# An antibody against a plasmid stabilization protein

An arginine near the start of a helix, just past a glycine turn, marked this site on a plasmid stabilization system protein from Alphaproteobacteria. In the starting design, an antibody Fv, side chains from both the heavy and light chains gathered around it.

Target sequence: MTYRIIFSPEAEEDLIGIYRFVSQRSGRDLALGYVQRIEAYCRGFATFPKRGTCRDDLAPNTRLVGFERRVMIAFHIDGDLVVFDRILYGGRSLDRLSDDED

Starting design: VH: QVQLVQSGAEVKKPGASVKVSCKASGYTFTSYWINWVRQAPRQGLEWMGMINPGDGKTRYAQKFKDRVTMTRDTSTSTVYMELSSLRSEDTAVYYCARGGPFSLIDGIDYWGQGTLVTVSS VL: DIVMTQTPLSLSVTPGQPASISCRSSESVNLLGRVDLLYWYLHKPGQPPQLLIYLASNRASGVPDRFSGSGSGTDFTLKISRVEAEDVGVYYCMQGSKDPLTFGGGTKVEIK

The predicted pose of the binder on its target:
């Protein structure tokens, strides 16, 4: 079964934020390559998406998976959809996930 | 107010080197990449590379990689661009120019006044 | 390198009339399908270049609203709704997607 991949608005903003942060430290080329690898990894969930650790304690039906030690990806499966909820860089705490951030 | 003030015009012979300075003021020097862009007579704008003044990391355009060196001095808020093995086609106005505060996707916003470098036999 | 092609090479415009400048990139300058890394500059004689438009359509601080940018992917347009004498100079597009940063060849705008 092949799932459709959806990035939430928050996850899209997270990816741009990772690009902003990495490019400021290390330049455009490295940052582009890095966020492209993250996106490609997420799109690979079109098959066998039941990965990572279940964390229903954070939000219903939520799973967490790491990418290259510095990225934590939060997602959920809804029917034939894999929805990426957050993509957090640099060890950001999950207790800040969509809470009081405006 | 953001300012980038460059060193004065220079005349050089082929084979020499030139070092252009760019002094920044009116903002946090280490938070913004500084780009170097040149314009030869009757030509367009050409990006040469950039330096992160916070840690000194550099990115050079392949065309200049073997001849350009960019450095900075955080104590004087100054970046330098040195171009070696000068040729007549290196005659141009050289600009330093500031990148955005949080990401390079904010573009290049403030430019120095330019430094004319003339390479002649 | 990403090649940036501008048309026309020059414009002679009666004051108060509109002007339109096209910029095409040899490959997409879109980041992650979300933002176009495309910038417009005005280079007046005797002055450094000034940023007019960033991220394809956003006016830089202090830029009059007669300037507008549009387009996506590989095709972009700068419009001046009413050209004024102070708008004379050479207009450049620039891509910020990949190093080296590259500029269009320029469009010279003059007053008739």
């Amino acid at each position: 079964m092949t799932y459709r991949i959806i990035f939430s608005p928050e996850a899209e903003e997270d990816l741009i934020g990772i690009y902003r942060f990495v490019s400021q430290r290390s330049g455009r080329d490295l940052a582009l390559g890095y966020v492209q690898r993250i996106e490609a990894y997420c799109r690979g969930f079109a098959t066998f998406p039941k990965r990572g650790t279940c964390r229903d304690d954070l939000a219903p039906n939520t799973r967490l998976v790491g990418f290259e030690r510095r990225v934590m990806i939060a997602f959920h499966i809804d029917g034939d959809l894999v929805v990426f909820d957050r993509i957090l860089y640099g060890g950001r705490s999950l207790d800040r996930l969509s809470d009081d951030e405006d | 107010q953001v300012q980038l003030v460059q060193s004065g015009a220079e005349v050089k012979k082929p084979g020499a080197s030139v070092k252009v300075s760019c002094k920044a003021s009116g903002y946090t020097f280490t938070s913004y990449w500084i780009n170097w862009v040149r314009q030869a007579p009757r030509q367009g704008l050409e990006w040469m590379g950039m330096i992160n003044p916070g840690d000194g990391k550099t990115r050079y355009a392949q065309k200049f990689k073997d001849r350009v060196t960019m450095t900075r001095d955080t104590s004087t808020s100054t970046v330098y661009m040195e171009l070696s093995s000068l040729r007549s086609e290196d005659t141009a106005v050289y600009y330093c120019a500031r990148g955005g505060p949080f990401s390079l996707i904010d573009g290049i916003d403030y430019w120095g006044q330019g430094t004319l470098v003339t390479v002649s036999s | 390198d990403i090649v940036m092609t501008q048309t026309p090479l020059s414009l002679s415009v009666t004051p108060g009339q509109p002007a339109s400048i096209s910029c095409r990139s040899s490959e997409s300058v879109n980041l992650l399908g979300r933002v176009d890394l495309l910038y417009w500059y005005l280079h007046k004689p005797g002055q450094p270049p000034q940023l007019l438009i960033y991220l394809a359509s956003n006016r830089a601080s202090g830029v009059p609203d007669r300037f507008s940018g549009s387009g996506s992917g590989t095709d972009f347009t700068l419009k001046i709704s009413r050209v004024e004498a102070e708008d004379v100079g050479v207009y450049y597009c620039m891509q910020g997607s990949k190093d080296p940063l590259t500029f269009g060849g320029g469009t010279k705008v003059e007053i008739k």

All structures and binding effects described here were computed, and none was measured. Numbering is sequential along each chain rather than by an antibody scheme. Binder residues are labelled heavy or light, and all others belong to the target.

That arginine, R28, initially formed a salt bridge with light D99 and lay against heavy M50, heavy L104 and light L101. The heavy chain also hydrogen-bonded to Q24 and R25, while the first light-chain loop covered L15, I16, Y19 and V35.

## 1. Heavy S31→T and heavy N35→Y

The predicted consequence of heavy S31→T with heavy N35→Y for complex formation was a loss. Heavy S31 had bonded to Q24 through its backbone, which threonine could also do, and heavy N35 had made no stable target contact. The variant could not be placed reliably on the target. Tyrosine may have crowded the antibody's own structure, but neither swap was tested alone, and the starting design remained the current lead.

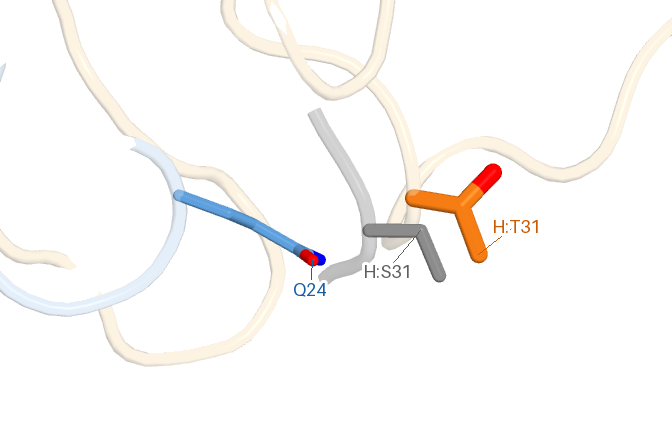
Heavy S31→T beside Q24, with the old side chain in gray, the new one in orange and the target in blue. Dashes in these pictures mark polar contacts in a single prediction; the text counts only contacts that most of the models share.

## 2. Heavy K57→P and light L101→N

Incorporating heavy K57→P and light L101→N was predicted to reduce affinity sharply. The lysine had bonded to the backbone of R25, and the leucine had rested against R28. No dependable binding geometry emerged. Proline cannot donate that hydrogen bond, and asparagine offers less nonpolar surface to an arginine's stem, so either could have been responsible.

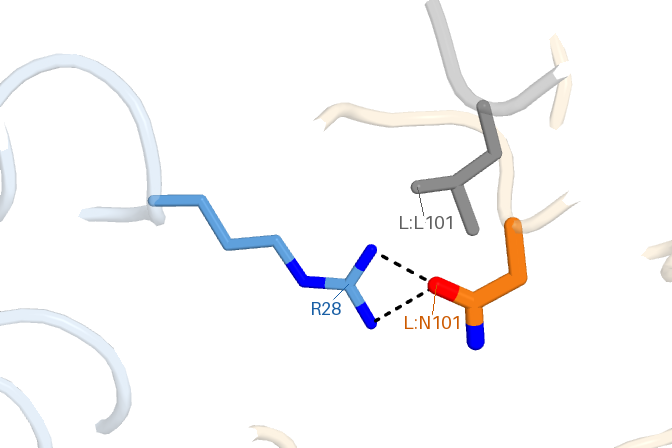
Light L101→N next to R28.

## 3. Heavy W33→L

Introduced into the binder, heavy W33→L gave a predicted affinity that was severely compromised. The tryptophan had donated a hydrogen bond to the backbone of Q24, and with leucine the complex was left uncertain. This single swap suggested that the indole's NH, its broad ring or both mattered more than hydrophobicity alone.

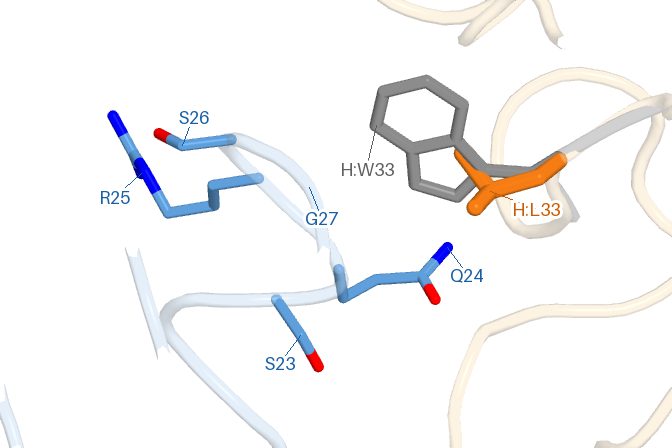
Heavy W33→L laid onto the earlier pose, alongside S23 through G27.

## 4. Heavy W33→V and heavy M50→Y

For heavy W33→V with heavy M50→Y, the computed effect on complex formation was a large loss. Valine removed the same bond donor to Q24, while a rigid ring replaced the pliable methionine against R28. The variant had no convincing placement. Losing tryptophan might have sufficed, which left the tyrosine's effect unknown.

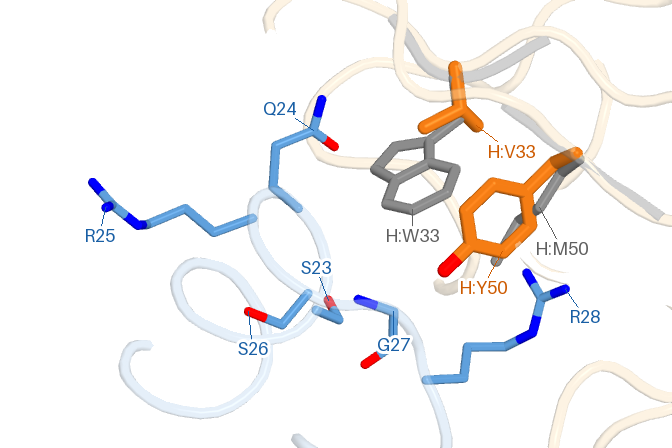
Heavy W33→V and heavy M50→Y superimposed on the earlier pose, with S23 through R28.

## 5. Heavy S103→R and light D99→N

Incorporating heavy S103→R and light D99→N greatly lowered the expected affinity. The serine had lain against R20, so arginine there risked crowding and repulsion. Asparagine removed an unfavorable charge near D29, but that same charge had paired with R28. Without a trustworthy model of the complex, the two explanations could not be separated.

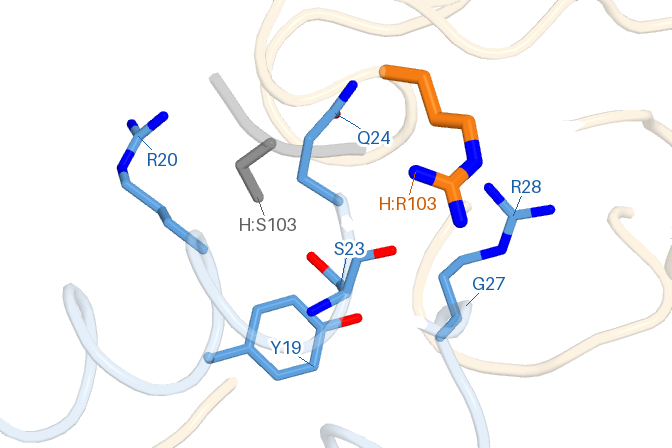
Heavy S103→R on the earlier pose, among residues including Y19, R20, Q24 and R28.

## 6. Heavy D55→E and light L32→H

Introduced together, heavy D55→E and light L32→H left modelled affinity much weaker. The aspartate had only grazed R25, whereas the leucine had nestled against L15 and V35. A polar histidine plausibly suited that hydrophobic patch poorly, although the new contacts were unresolved and the longer glutamate could have contributed.

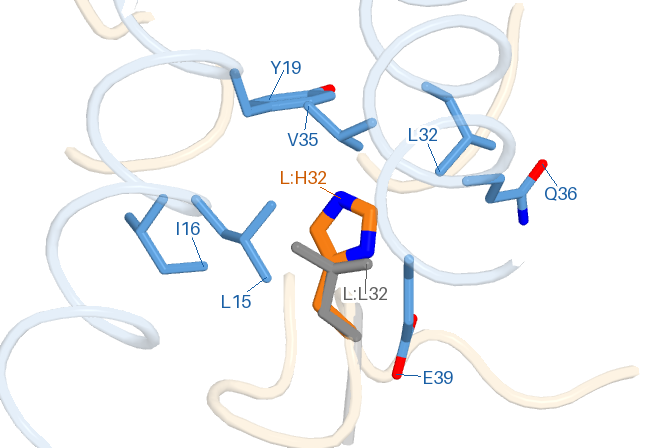
Light L32→H on the earlier pose, with nearby target residues including L15, I16 and V35.

## 7. Heavy G99→L and heavy F102→P

The predicted consequence of heavy G99→L with heavy F102→P was a large gain in binding. Leucine reached Q24, where glycine had made no lasting contact. Proline settled against R20, where phenylalanine had merely brushed R20, F21 and Q24. Both swaps restrict backbone freedom and may have steadied the third heavy-chain loop.

The binder also shifted. Heavy S31, W33 and N52 lost their original hydrogen bonds to Q24, while R25 gained a salt bridge with heavy D55 and close contact with heavy W33 and heavy K57. Credit belonged to the pair, and this variant became the current lead.

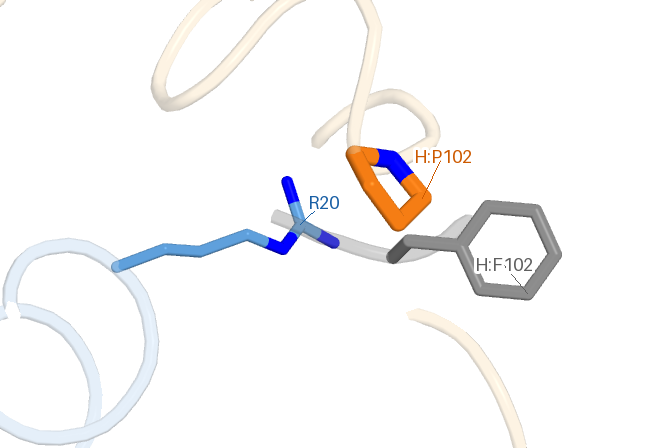
Heavy F102→P beside R20, with the old binder laid onto the new pose.

## 8. Heavy L99→Y

Incorporating heavy L99→Y was predicted to boost affinity. Tyrosine kept the contact with Q24 and added a hydrogen bond to R28, probably helping because it supplied both bulk and a polar tip. Elsewhere, heavy D106 gained a bond to Q24, although heavy R59 let go of the Q24 backbone and G27, and light L37 parted from Y19. The swap was carried forward.

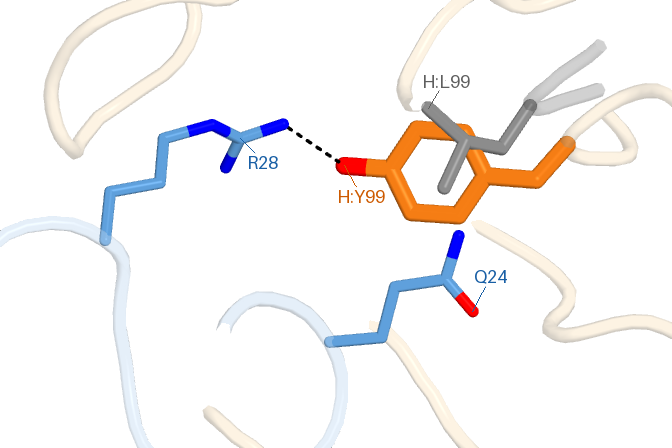
Heavy L99→Y with Q24 and R28.

## 9. Heavy N52→Y and heavy P101→D

Introduced into the current lead, heavy N52→Y and heavy P101→D gave a lower computed affinity. Tyrosine skimmed R25 just as asparagine had. Aspartate might have paired with R20, yet it hardly reached it, and the proline's backbone hydrogen bond to that arginine disappeared. Heavy D106 also lost its bond to S23 and its packing against R28, suggesting a disturbed loop.

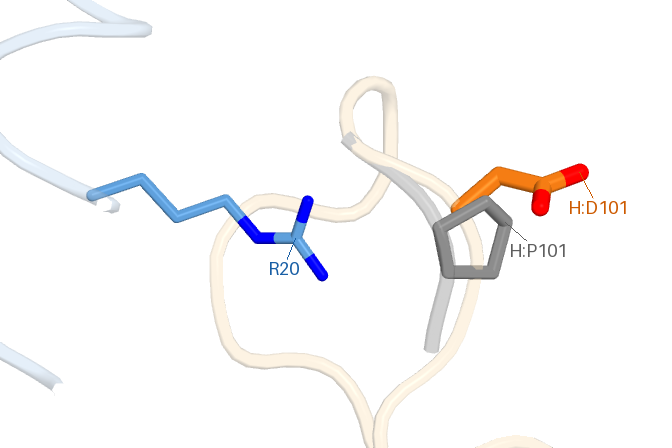
Heavy P101→D near R20.

## 10. Heavy K57→Q and light L31→E

For heavy K57→Q with light L31→E, the expected effect on complex formation was a steep loss. The lysine had lain along R25, and the leucine had covered I16 and Y19. No reliable arrangement was found for the variant. Burying a carboxylate on that nonpolar surface was a likely cost, though the glutamine's share was unknown.

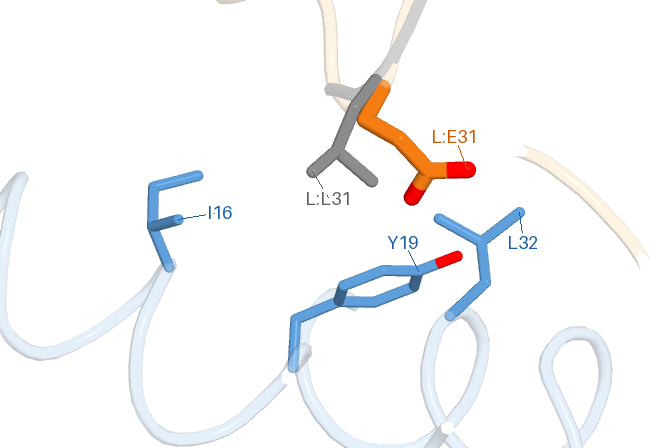
Light L31→E overlaid on the earlier pose, with target I16, Y19 and L32.

## 11. Heavy K57→T and light S97→L

Incorporating heavy K57→T and light S97→L raised the predicted affinity. Threonine exchanged the lysine's packing against R25 for a hydrogen bond, and removed a positive charge beside that arginine. Where serine had scarcely met Y19 and R28, leucine fitted against Y19 and target L32, and its backbone bonded to Y19.

Heavy R59 meanwhile left R25, bonded to the backbones of S23 and Q24, and returned to G27. Either swap may have driven the improvement, and both entered the current lead.

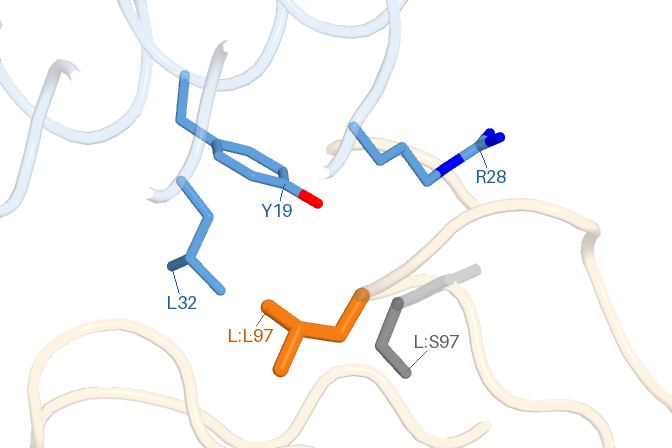
Light S97→L among target Y19, R28 and L32.

## 12. Heavy D106→Y and light D99→P

Introduced together, heavy D106→Y and light D99→P gave a modelled affinity that was badly compromised. Both aspartates had formed salt bridges with R28. Heavy D106 had also bonded to S23 and Q24, and light D99 to the backbone of R28. The variant found no credible fit, probably because neither replacement could balance the arginine's charge.

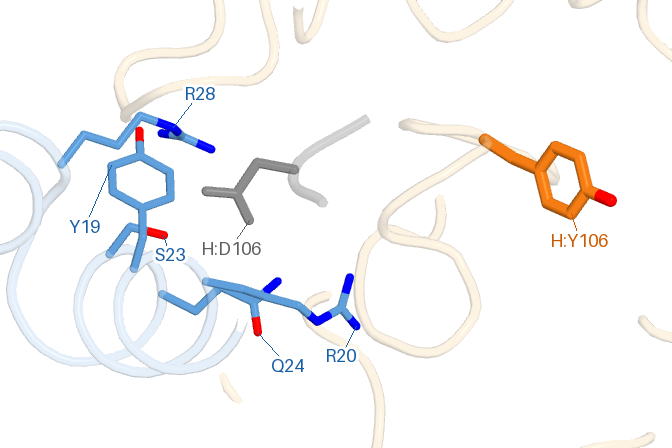
Heavy D106→Y on the earlier pose, with Y19, R20, S23, Q24 and R28.

## 13. Heavy R59→H and heavy D106→Q

The computed consequence of heavy R59→H with heavy D106→Q for binding was a loss. In a shifted complex, the shorter histidine bonded to the backbone of S26 instead of those of S23 and Q24. Glutamine made no persistent contact, giving up the aspartate's links to S23, Q24 and R28. These losses apparently outweighed any relief from removing a positive charge near R28.

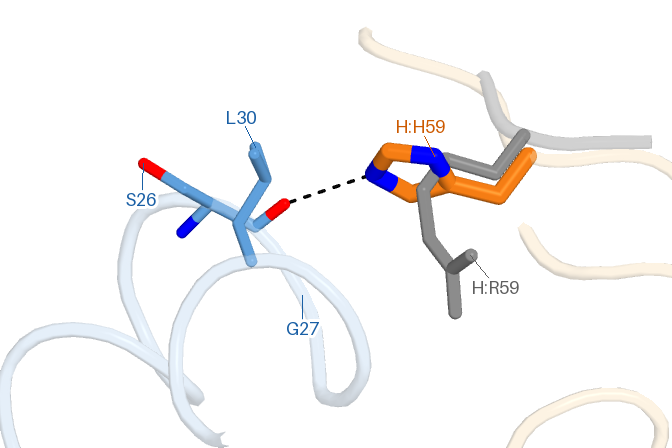
Heavy R59→H with target S26, G27 and L30, the old binder laid onto the new pose.

## 14. Light L37→F

Incorporating light L37→F was predicted to reduce affinity greatly. Both side chains lay against Y19. Heavy R59 traded its backbone partners S23 and Q24 for S26, and the light chain gained contacts with I16 and E39. The ring may have been too bulky, but the contacts did not explain so large a decline.

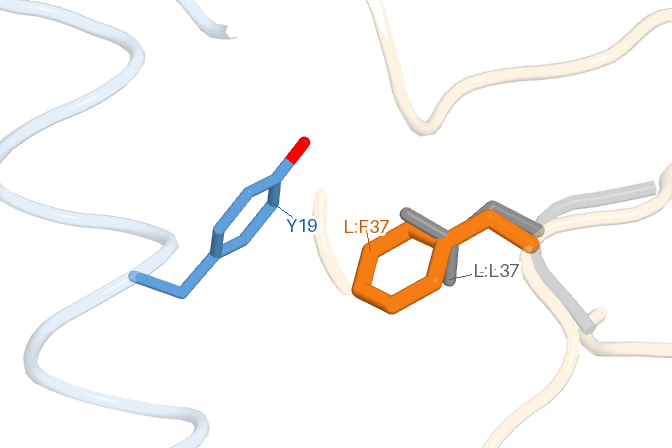
Light L37→F beside Y19.

## 15. Light D99→L

Introduced alone, light D99→L gave a diminished predicted affinity. Leucine still touched R28 and also met D29, but the salt bridge and the bond to the R28 backbone were gone. The binder shifted, rearranging the contacts of heavy W33. Nonpolar contact seemed an inadequate substitute for the aspartate's polar bonds.

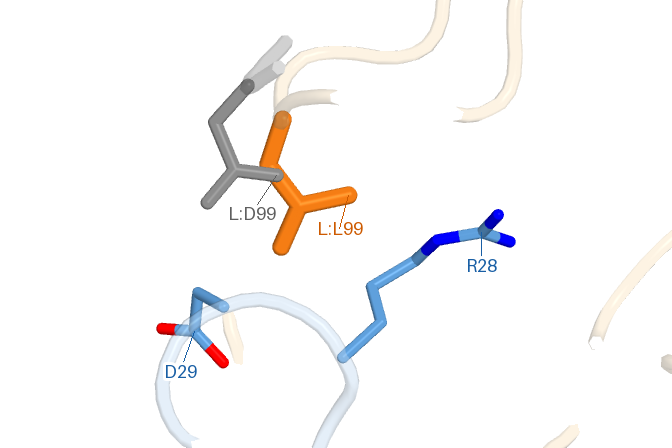
Light D99→L with R28 and D29, the old binder laid onto the new pose.

## What the target wants from a binder

Variant 11 was the best overall, with predicted binding far better than that of the starting design. It carried heavy K57→T, heavy G99→Y, heavy F102→P and light S97→L.

Final design: VH: QVQLVQSGAEVKKPGASVKVSCKASGYTFTSYWINWVRQAPRQGLEWMGMINPGDGTTRYAQKFKDRVTMTRDTSTSTVYMELSSLRSEDTAVYYCARYGPPSLIDGIDYWGQGTLVTVSS VL: DIVMTQTPLSLSVTPGQPASISCRSSESVNLLGRVDLLYWYLHKPGQPPQLLIYLASNRASGVPDRFSGSGSGTDFTLKISRVEAEDVGVYYCMQGLKDPLTFGGGTKVEIK

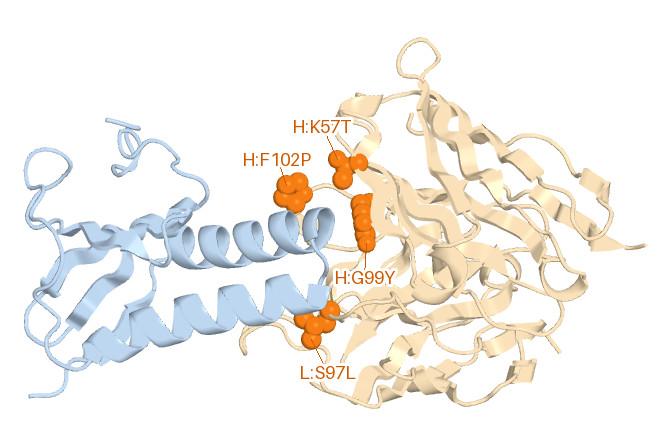
The whole final complex, with the target in pale blue, the binder in pale orange and side chains that differ from the start as orange spheres.

The predictions favored surrounding R28 with aspartates at heavy 106 and light 99 and a tyrosine at heavy 99. Around Q24 and R25 they favored tryptophan at heavy 33, accompanied by heavy D55, T57 and R59 as polar partners. Prolines at heavy 101 and 102 met R20, while leucines at light 31, 32, 37 and 97 covered the surface around target Y19, L32 and V35.

Single swaps supported the choices at heavy 33, heavy 99, light 37 and light 99, and the rest depended on paired swaps or modelled contacts. On that evidence, the predictions argued against shrinking the tryptophan, neutralizing the acids beside R28, placing polar groups on the hydrophobic patch, or enlarging light L37 to phenylalanine.